The target was a DUF6876 domain-containing protein from Cyanophyceae. Its binding site combined an exposed strand, a helical face and loops rich in aromatic residues.

Target sequence: MKTPQEIASELNQFYGSATLYKHWLGLKYTEGIQYLAQEANCYWLLDAIASHQTKNLLLNPKLREFQIWHLRVQENSGILICEWDTNQEVLRQEIKYTDFPLSHIKLYLVEKVLMLPNEY

Starting 64-residue minibinder: QIIPDQYLTDEELKEVADAADRFKKTKSKKEKEKIRKLIKRLLIKRNGRQAENVIPLIIKKLDQ

The two are predicted to dock like this:
Amino acid sequence: MKTPQEIASELNQFYGSATLYKHWLGLKYTEGIQYLAQEANCYWLLDAIASHQTKNLLLNPKLREFQIWHLRVQENSGILICEWDTNQEVLRQEIKYTDFPLSHIKLYLVEKVLMLPNEY
Amino acid sequence: QIIPDQYLTDEELKEVADAADRFKKTKSKKEKEKIRKLIKRLLIKRNGRQAENVIPLIIKKLDQ
């Protein structure tokens, strides 16, 4: 099992993706997200982000093109936040239990493709 | 290139897709409840306790 430091270091090595994976709820995701999902055991996070892609959320045209997602973790709980731009929160979900190994991760959803910031 | 989901197996993908389609078409409350239980079991199998973070969201999405 990799340490949090090893995972964080390896996430910095993803700069783009020749391969996209299709999530069962309709979004796509990059090699960096696939790595994150497997190594941090966080496919539930992909499920959550995909589940939030509702008609109501997507009434905002900025969100159809670009979303910023944050997972912030303290101990074994956290908060999942969506922003349409830096510091412009549109949605949050309390996470009652998570073993996610990092205190924070930022992800981009770009035209229904979930990716690491360095892959943008 | 687009690769099938690495999260669920091909068999699980077929099962959940069929269940979701049937959920939308059926008027039977009993059949809907069976499908909810199937999806909940699959999510718990794959995510353990963290499935609790997403089960309500997914069930709500199916109830549209």
């Amino acid at each position: 099992m990799k340490t949090p430091q090893e995972i964080a270091s390896e996430l910095n090595q993803f700069y783009g993706s020749a391969t996209l994976y299709k999530h069962w709820l309709g979004l796509k995701y990059t090699e960096g997200i696939q790595y994150l999902a497997q190594e941090a055991n966080c496919y539930w996070l992909l499920d959550a982000i995909a589940s939030h892609q509702t008609k109501n959320l997507l009434l905002n045209p900025k969100l159809r093109e670009f979303q910023i997602w944050h997972l912030r973790v303290q101990e074994n709980s956290g908060i999942l936040i969506c922003e349409w731009d830096t510091n412009q929160e549109v949605l949050r979900q309390e996470i009652k239990y998570t073993d996610f190994p990092l205190s924070h991760i930022k992800l981009y959803l770009v035209e229904k493709v979930l990716m690491l910031p360095n892959e943008y | 290139q687009i690769i099938p989901d690495q999260y669920l197996t091909d068999e699980e993908l077929k099962e959940v897709a069929d269940a979701a389609d049937r959920f939308k078409k059926t008027k039977s409350k009993k059949e809907k409840e069976k499908i909810r239980k199937l999806i909940k079991r699959l999510l718990i199998k794959r995510n353990g306790r963290q499935a609790e973070n997403v089960i309500p969201l997914i069930i709500k999405k199916l109830d549209q």

All structures and binding effects, however plausible, were computed rather than measured. Mutations were made in the binder, each time on the best design so far (the baseline).

## Design 1

The mutation p.Tyr7Lys replaced a loop tyrosine that contacted target Trp24 and Tyr43 and hydrogen-bonded to target Asp47. With it in place, predicted binding was about the same as for the baseline. Lysine retained only the Tyr43 contact, but gains elsewhere, including binder Leu43 against target Trp24, may have compensated.

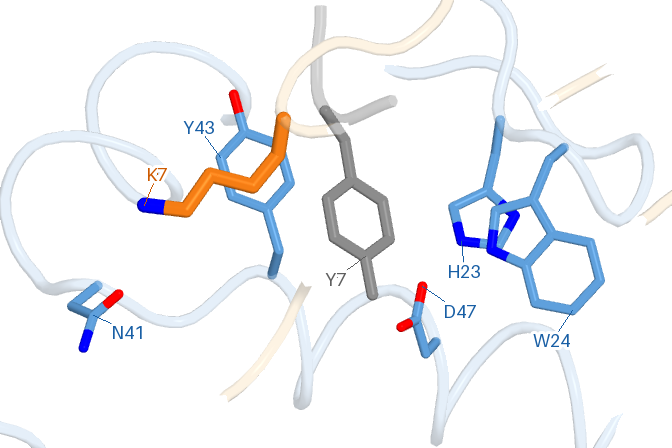
p.Tyr7Lys (old side chain gray, new orange) near target Trp24, Tyr43 and Asp47 (blue). Here and below, any dashes link polar atoms that lie close in one sampled model; only those that persist from model to model count as bonds in the text.

## Design 2

Binder Asp5, changed by p.Asp5His, hydrogen-bonded to target Tyr29 and the backbones of target Lys22 and Trp24. According to the model, the mutation likely diminished binding. Histidine kept the Tyr29 bond and reached target Tyr43 but lost both backbone links, probably loosening the loop.

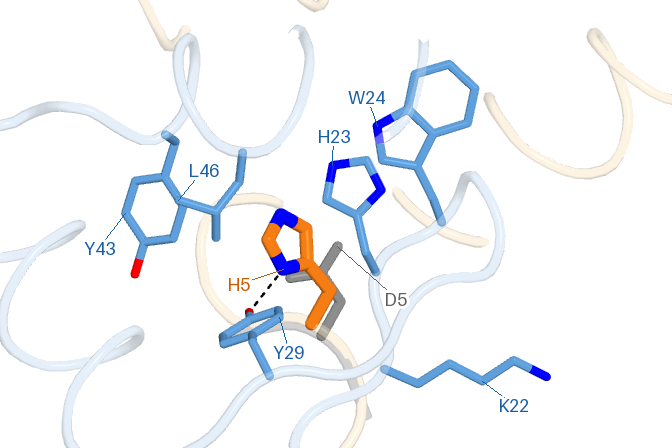
p.Asp5His near target Lys22, Trp24, Tyr29 and Tyr43.

## Design 3

The mutation p.Ile3Pro altered a strand residue that touched target Thr19 and Tyr21 and paired with the backbone of target Leu20 and Lys22. With proline, predicted binding weakened. No stable contact remained there, plausibly because proline lacks the amide hydrogen needed for strand pairing.

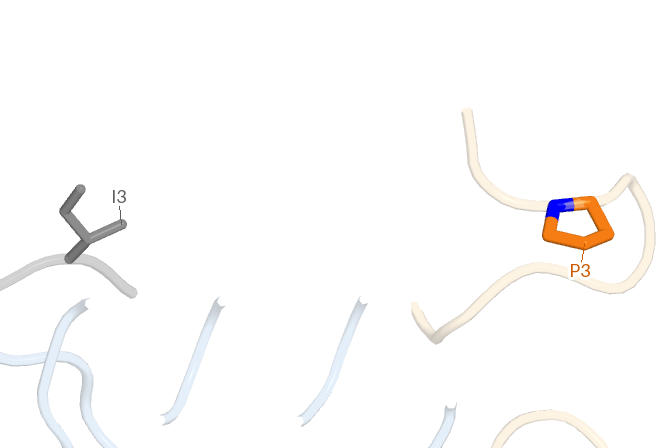
p.Ile3Pro, with the old binder superimposed on the new pose.

## Design 4

In the binder's third helix, p.Val54Phe enlarged a residue lying against target Trp44, Asp47 and Ala48. Modelled binding was far weaker than for the baseline. The ring reached target Leu80, Gln93 and Ile95, while binder Asn53, Leu57 and Ile58 lost contacts, suggesting that its bulk disturbed the helix's fit.

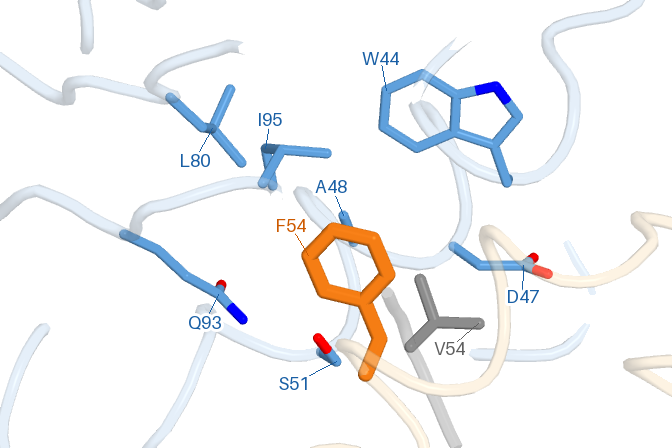
p.Val54Phe near target Trp44, Ala48, Leu80 and Ile95.

## Design 5

The mutation p.Gln6Met replaced a loop residue touching target Tyr21 and Gln34. The model indicated that it likely had no effect on binding. Methionine kept both partners, consistent with its similar length.

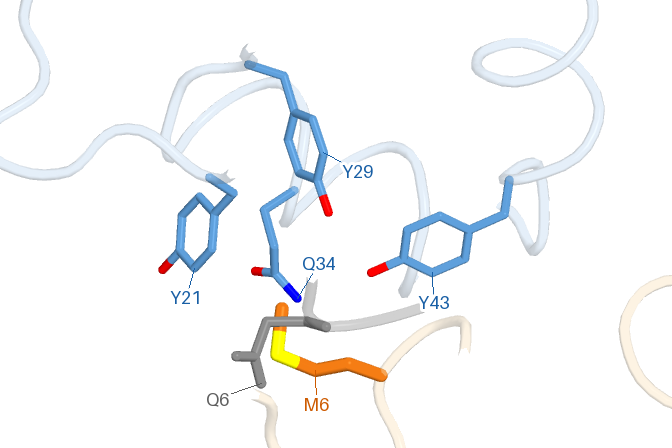
p.Gln6Met near target Tyr21 and Gln34.

## Design 6

This design combined p.Tyr7Ile with p.Leu57Lys. The tyrosine had contacted target Trp24, Tyr43 and Asp47, and the leucine target Ala48, Ser51 and His52. With both mutations, computed binding weakened. Isoleucine had no lasting partner, and lysine lay against target His52 and Gln93. Lost packing at either position could have been responsible.

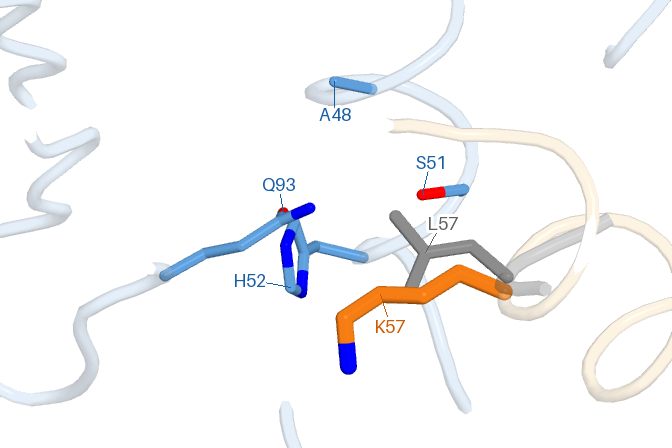
p.Leu57Lys near target Ala48, Ser51, His52 and Gln93.

## Design 7

Here p.Asp5Gly removed the side chain bonded to target Tyr29, while p.Asn53Gln lengthened a residue contacting target Trp44, Gln93, Ile95 and Tyr97. Predicted binding roughly matched the baseline. Glycine preserved the backbone bond to target Lys22, perhaps the essential feature there. Glutamine touched target Ile95 and bonded to the backbone of target Lys96 and Tyr97, so compensation was also possible.

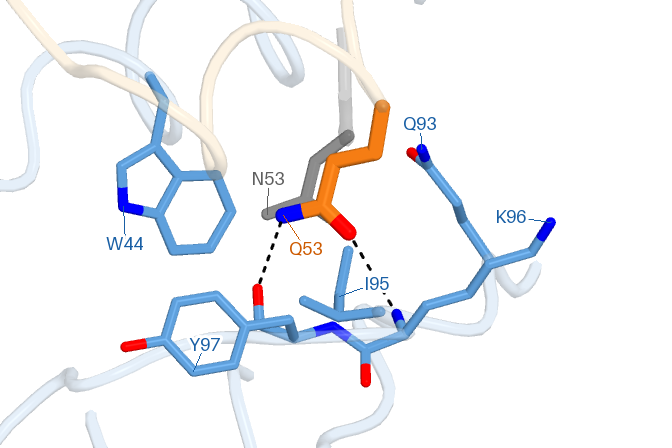
p.Asn53Gln near target Trp44, Ile95, Lys96 and Tyr97.

## Design 8

The mutation p.Ile2Met changed a strand residue resting on target Lys28. In the model, it likely left binding unchanged. Methionine added contact with target Leu20, apparently to little benefit.

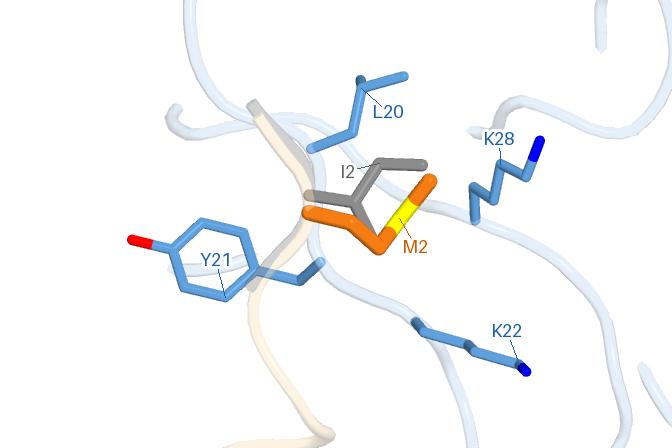
p.Ile2Met near target Leu20 and Lys28.

## Design 9

Together, p.Asp5Glu and p.Tyr7Lys altered loop residues hydrogen-bonded to target Lys22, Trp24, Tyr29 and Asp47. With this pair, predicted binding weakened. The binder shifted, glutamate made no steady contact, and lysine only grazed target Gln38. Because p.Tyr7Lys alone had been tolerated, the longer acid was the likelier cause.

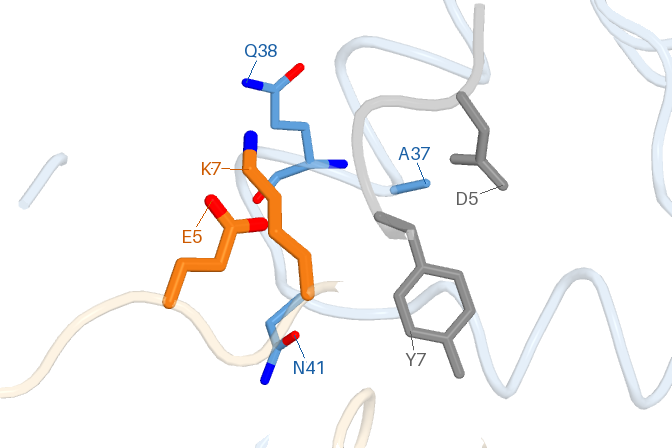
p.Asp5Glu and p.Tyr7Lys near target Ala37, Gln38 and Asn41, with the old binder superimposed on the new pose.

## Design 10

This design paired p.Asp5Val, at the link to target Lys22, Trp24 and Tyr29, with p.Arg49Trp, which replaced a residue against target Tyr97. Computed binding was far weaker than for the baseline. Tryptophan kept its partner, whereas valine merely brushed target Lys22 and Tyr29. The lost hydrogen bonds offered a plausible explanation, although neither mutation was tested alone.

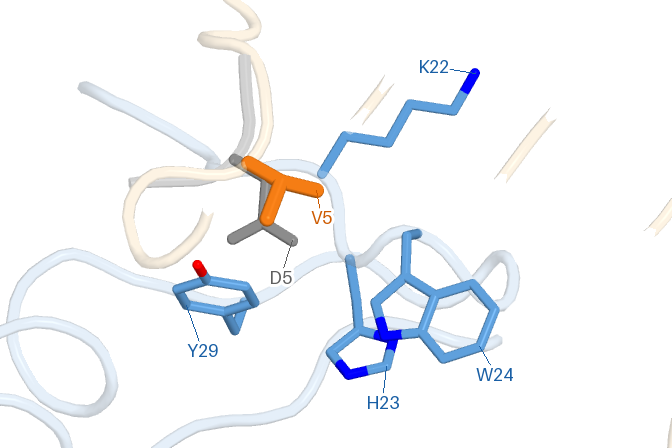
p.Asp5Val near target Lys22, His23, Trp24 and Tyr29.

## Design 11

The mutations p.Leu8Phe and p.Leu57Pro replaced one leucine against target Trp24 and another against target Ala48, Ser51 and His52. According to the model, they likely enhanced binding, and this design became the baseline. Phenylalanine stayed on Trp24 and proline kept only Ser51, while binder Lys61 and Gln64 gained target Leu25 and Lys55, respectively. Aromatic packing or a resettled helix end may have helped, but their contributions were not separated.

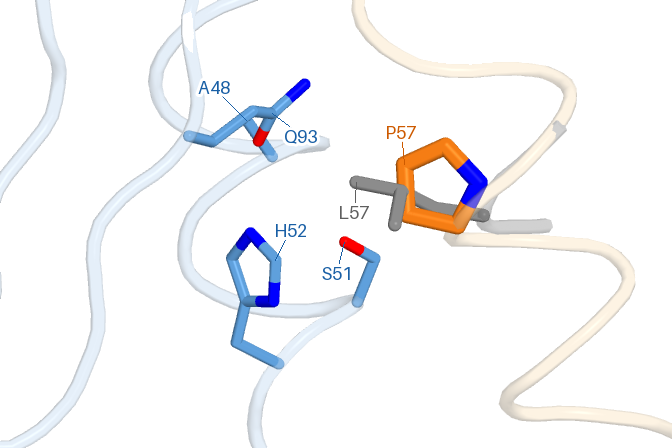
p.Leu57Pro near target Ala48, Ser51 and His52.

## Design 12

The mutation p.Arg46Met replaced a second-helix arginine that now lay against target Tyr43. With methionine, predicted binding weakened. That contact disappeared, as did the one between binder Gln6 and target Gln34. Removing a positive charge near the acidic target Asp47 may have been the main cost.

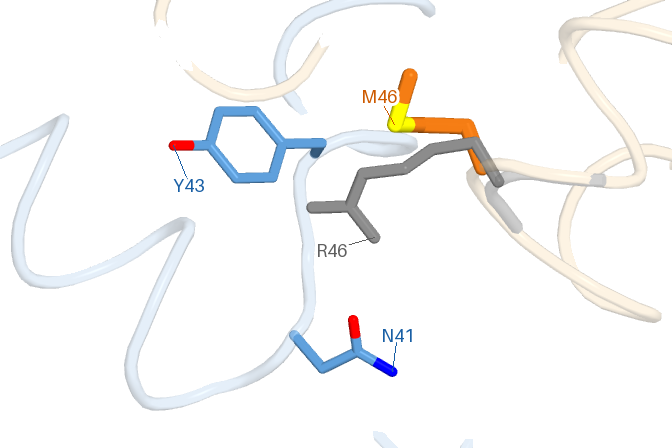
p.Arg46Met near target Asn41 and Tyr43.

## Design 13

Here p.Gln1Val changed a residue backbone-paired with target Leu20, and p.Val16Phe enlarged a first-helix residue touching target Trp24. With both in place, modelled binding was weaker than for the baseline. Both interactions persisted, although binder Gln6 lost target Gln34. The contacts did not clearly explain the result.

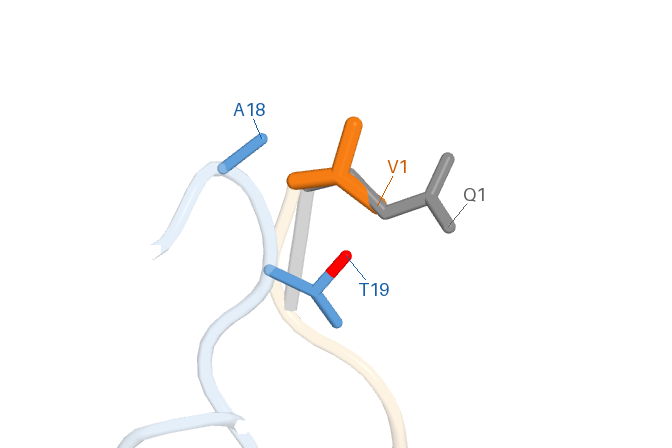
p.Gln1Val near target Ala18 and Thr19.

## Design 14

This design combined p.Ile3Pro, in the strand paired with target Leu20 and Lys22, and p.Ile58Val, at a helix position against target Trp24 and Leu25. The model indicated that they likely diminished binding greatly. The binder could not be placed reliably, so no contacts were assigned. Proline probably disrupted the strand again, and the smaller valine may have compounded the loss.

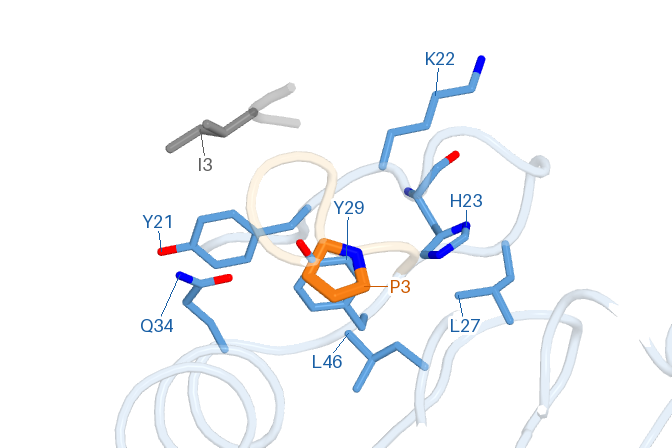
p.Ile3Pro near target Tyr21, Lys22 and Tyr29, with the variant superimposed on the earlier pose.

## Design 15

The mutation p.Ile58Met replaced the branched side chain against target Trp24 and Leu25. With methionine, computed binding weakened. It kept both partners and added target Ser51, but binder Val54 lost target Ala48 and binder Lys61 lost target Leu25. The longer chain may have displaced its neighbors.

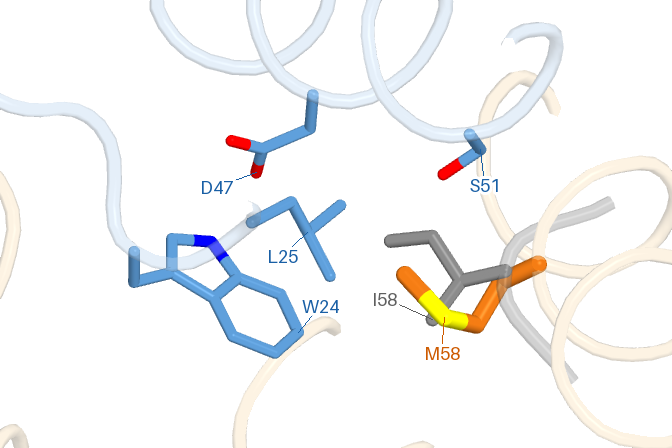
p.Ile58Met near target Trp24, Leu25 and Ser51.

## Design 16

The mutation p.Arg46Lys exchanged the arginine against target Tyr43 for another basic residue. Predicted binding was about the same as for the baseline. Like methionine, lysine made no stable contact, suggesting that charge mattered more here than packing.

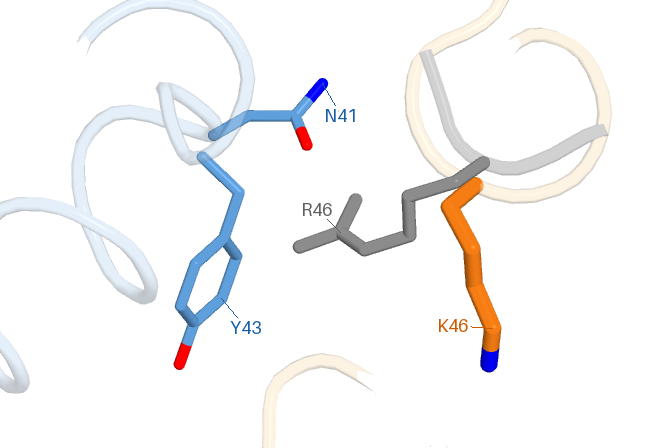
p.Arg46Lys near target Asn41 and Tyr43.

## Design 17

Here p.Gln1Asn altered the residue paired with target Leu20, and p.Lys61Phe replaced one contacting target Leu25, Ser51 and Gln53. In the model, the pair likely had no effect on binding. Asparagine added a bond to the backbone of target Ala18. Phenylalanine traded a hydrogen bond to target Gln53 for packing against it and target Thr54, so gains and losses may have balanced.

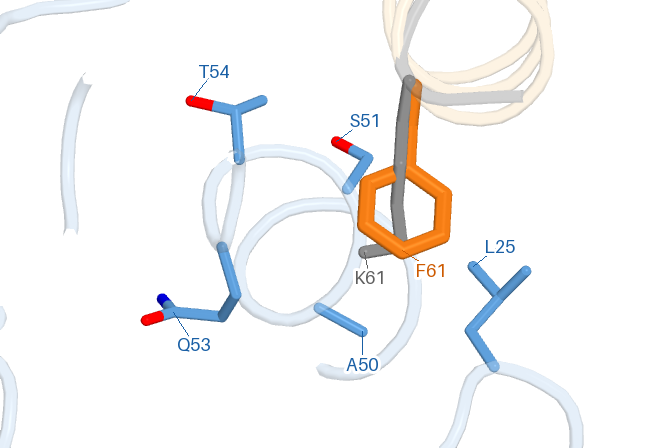
p.Lys61Phe near target Leu25, Ser51, Gln53 and Thr54.

## Design 18

The mutation p.Tyr7Lys recurred, now on a baseline whose tyrosine touched only target Tyr43. With lysine, predicted binding improved, and the mutation was retained. That contact persisted, binder Asp5 and Gln6 gained hydrogen bonds to target Tyr29, and binder Ile2 reached target Leu20. The tyrosine had less to lose than in design 1, which may explain the different outcome.

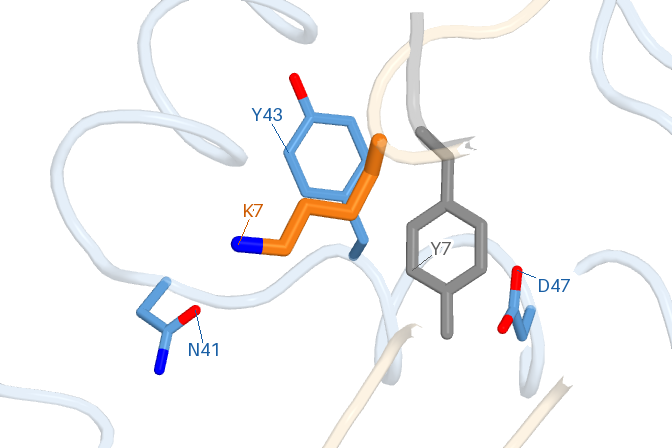
p.Tyr7Lys near target Asn41, Tyr43 and Asp47.

## Preferences of the target

Design 18, carrying p.Tyr7Lys, p.Leu8Phe and p.Leu57Pro, was best overall. It had a confidently modelled interface and was predicted to bind far better than the start.

Final sequence: QIIPDQKFTDEELKEVADAADRFKKTKSKKEKEKIRKLIKRLLIKRNGRQAENVIPPIIKKLDQ

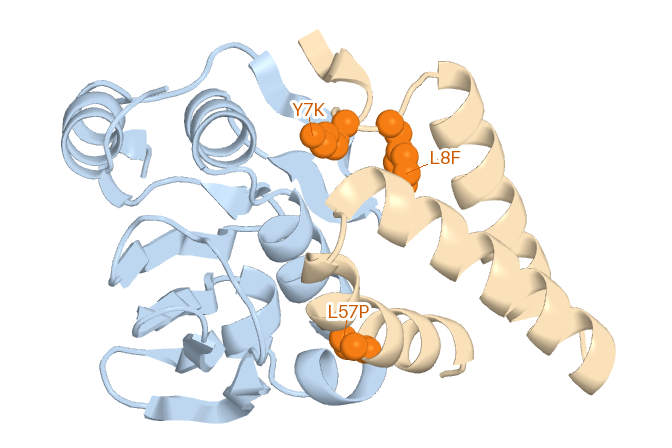
The final complex, with the target pale blue, the binder pale orange and side chains differing from the start as orange spheres.

The predictions favored a binder strand paired with target Leu20 and Lys22, anchored by binder Ile3 and the backbone of Asp5. They also favored hydrophobic binder residues (Phe8, Leu13, Val16, Leu43 and Ile58) around target Trp24, and polar ones (Asn47, Gln50 and Asn53) bonding around target Trp44 and Tyr97 to Asp99. Binder position 54 suited a compact side chain, and position 46 a positive one, with arginine forming a salt bridge to target Asp47 in the final complex. Binder Lys7 was advantageous only alongside Phe8 and Pro57, while positions 2 and 6 tolerated methionine.

The predictions disfavored proline at binder position 3, phenylalanine at 54, methionine at 46 or 58, and designs in which position 5 lost its backbone bond to target Lys22.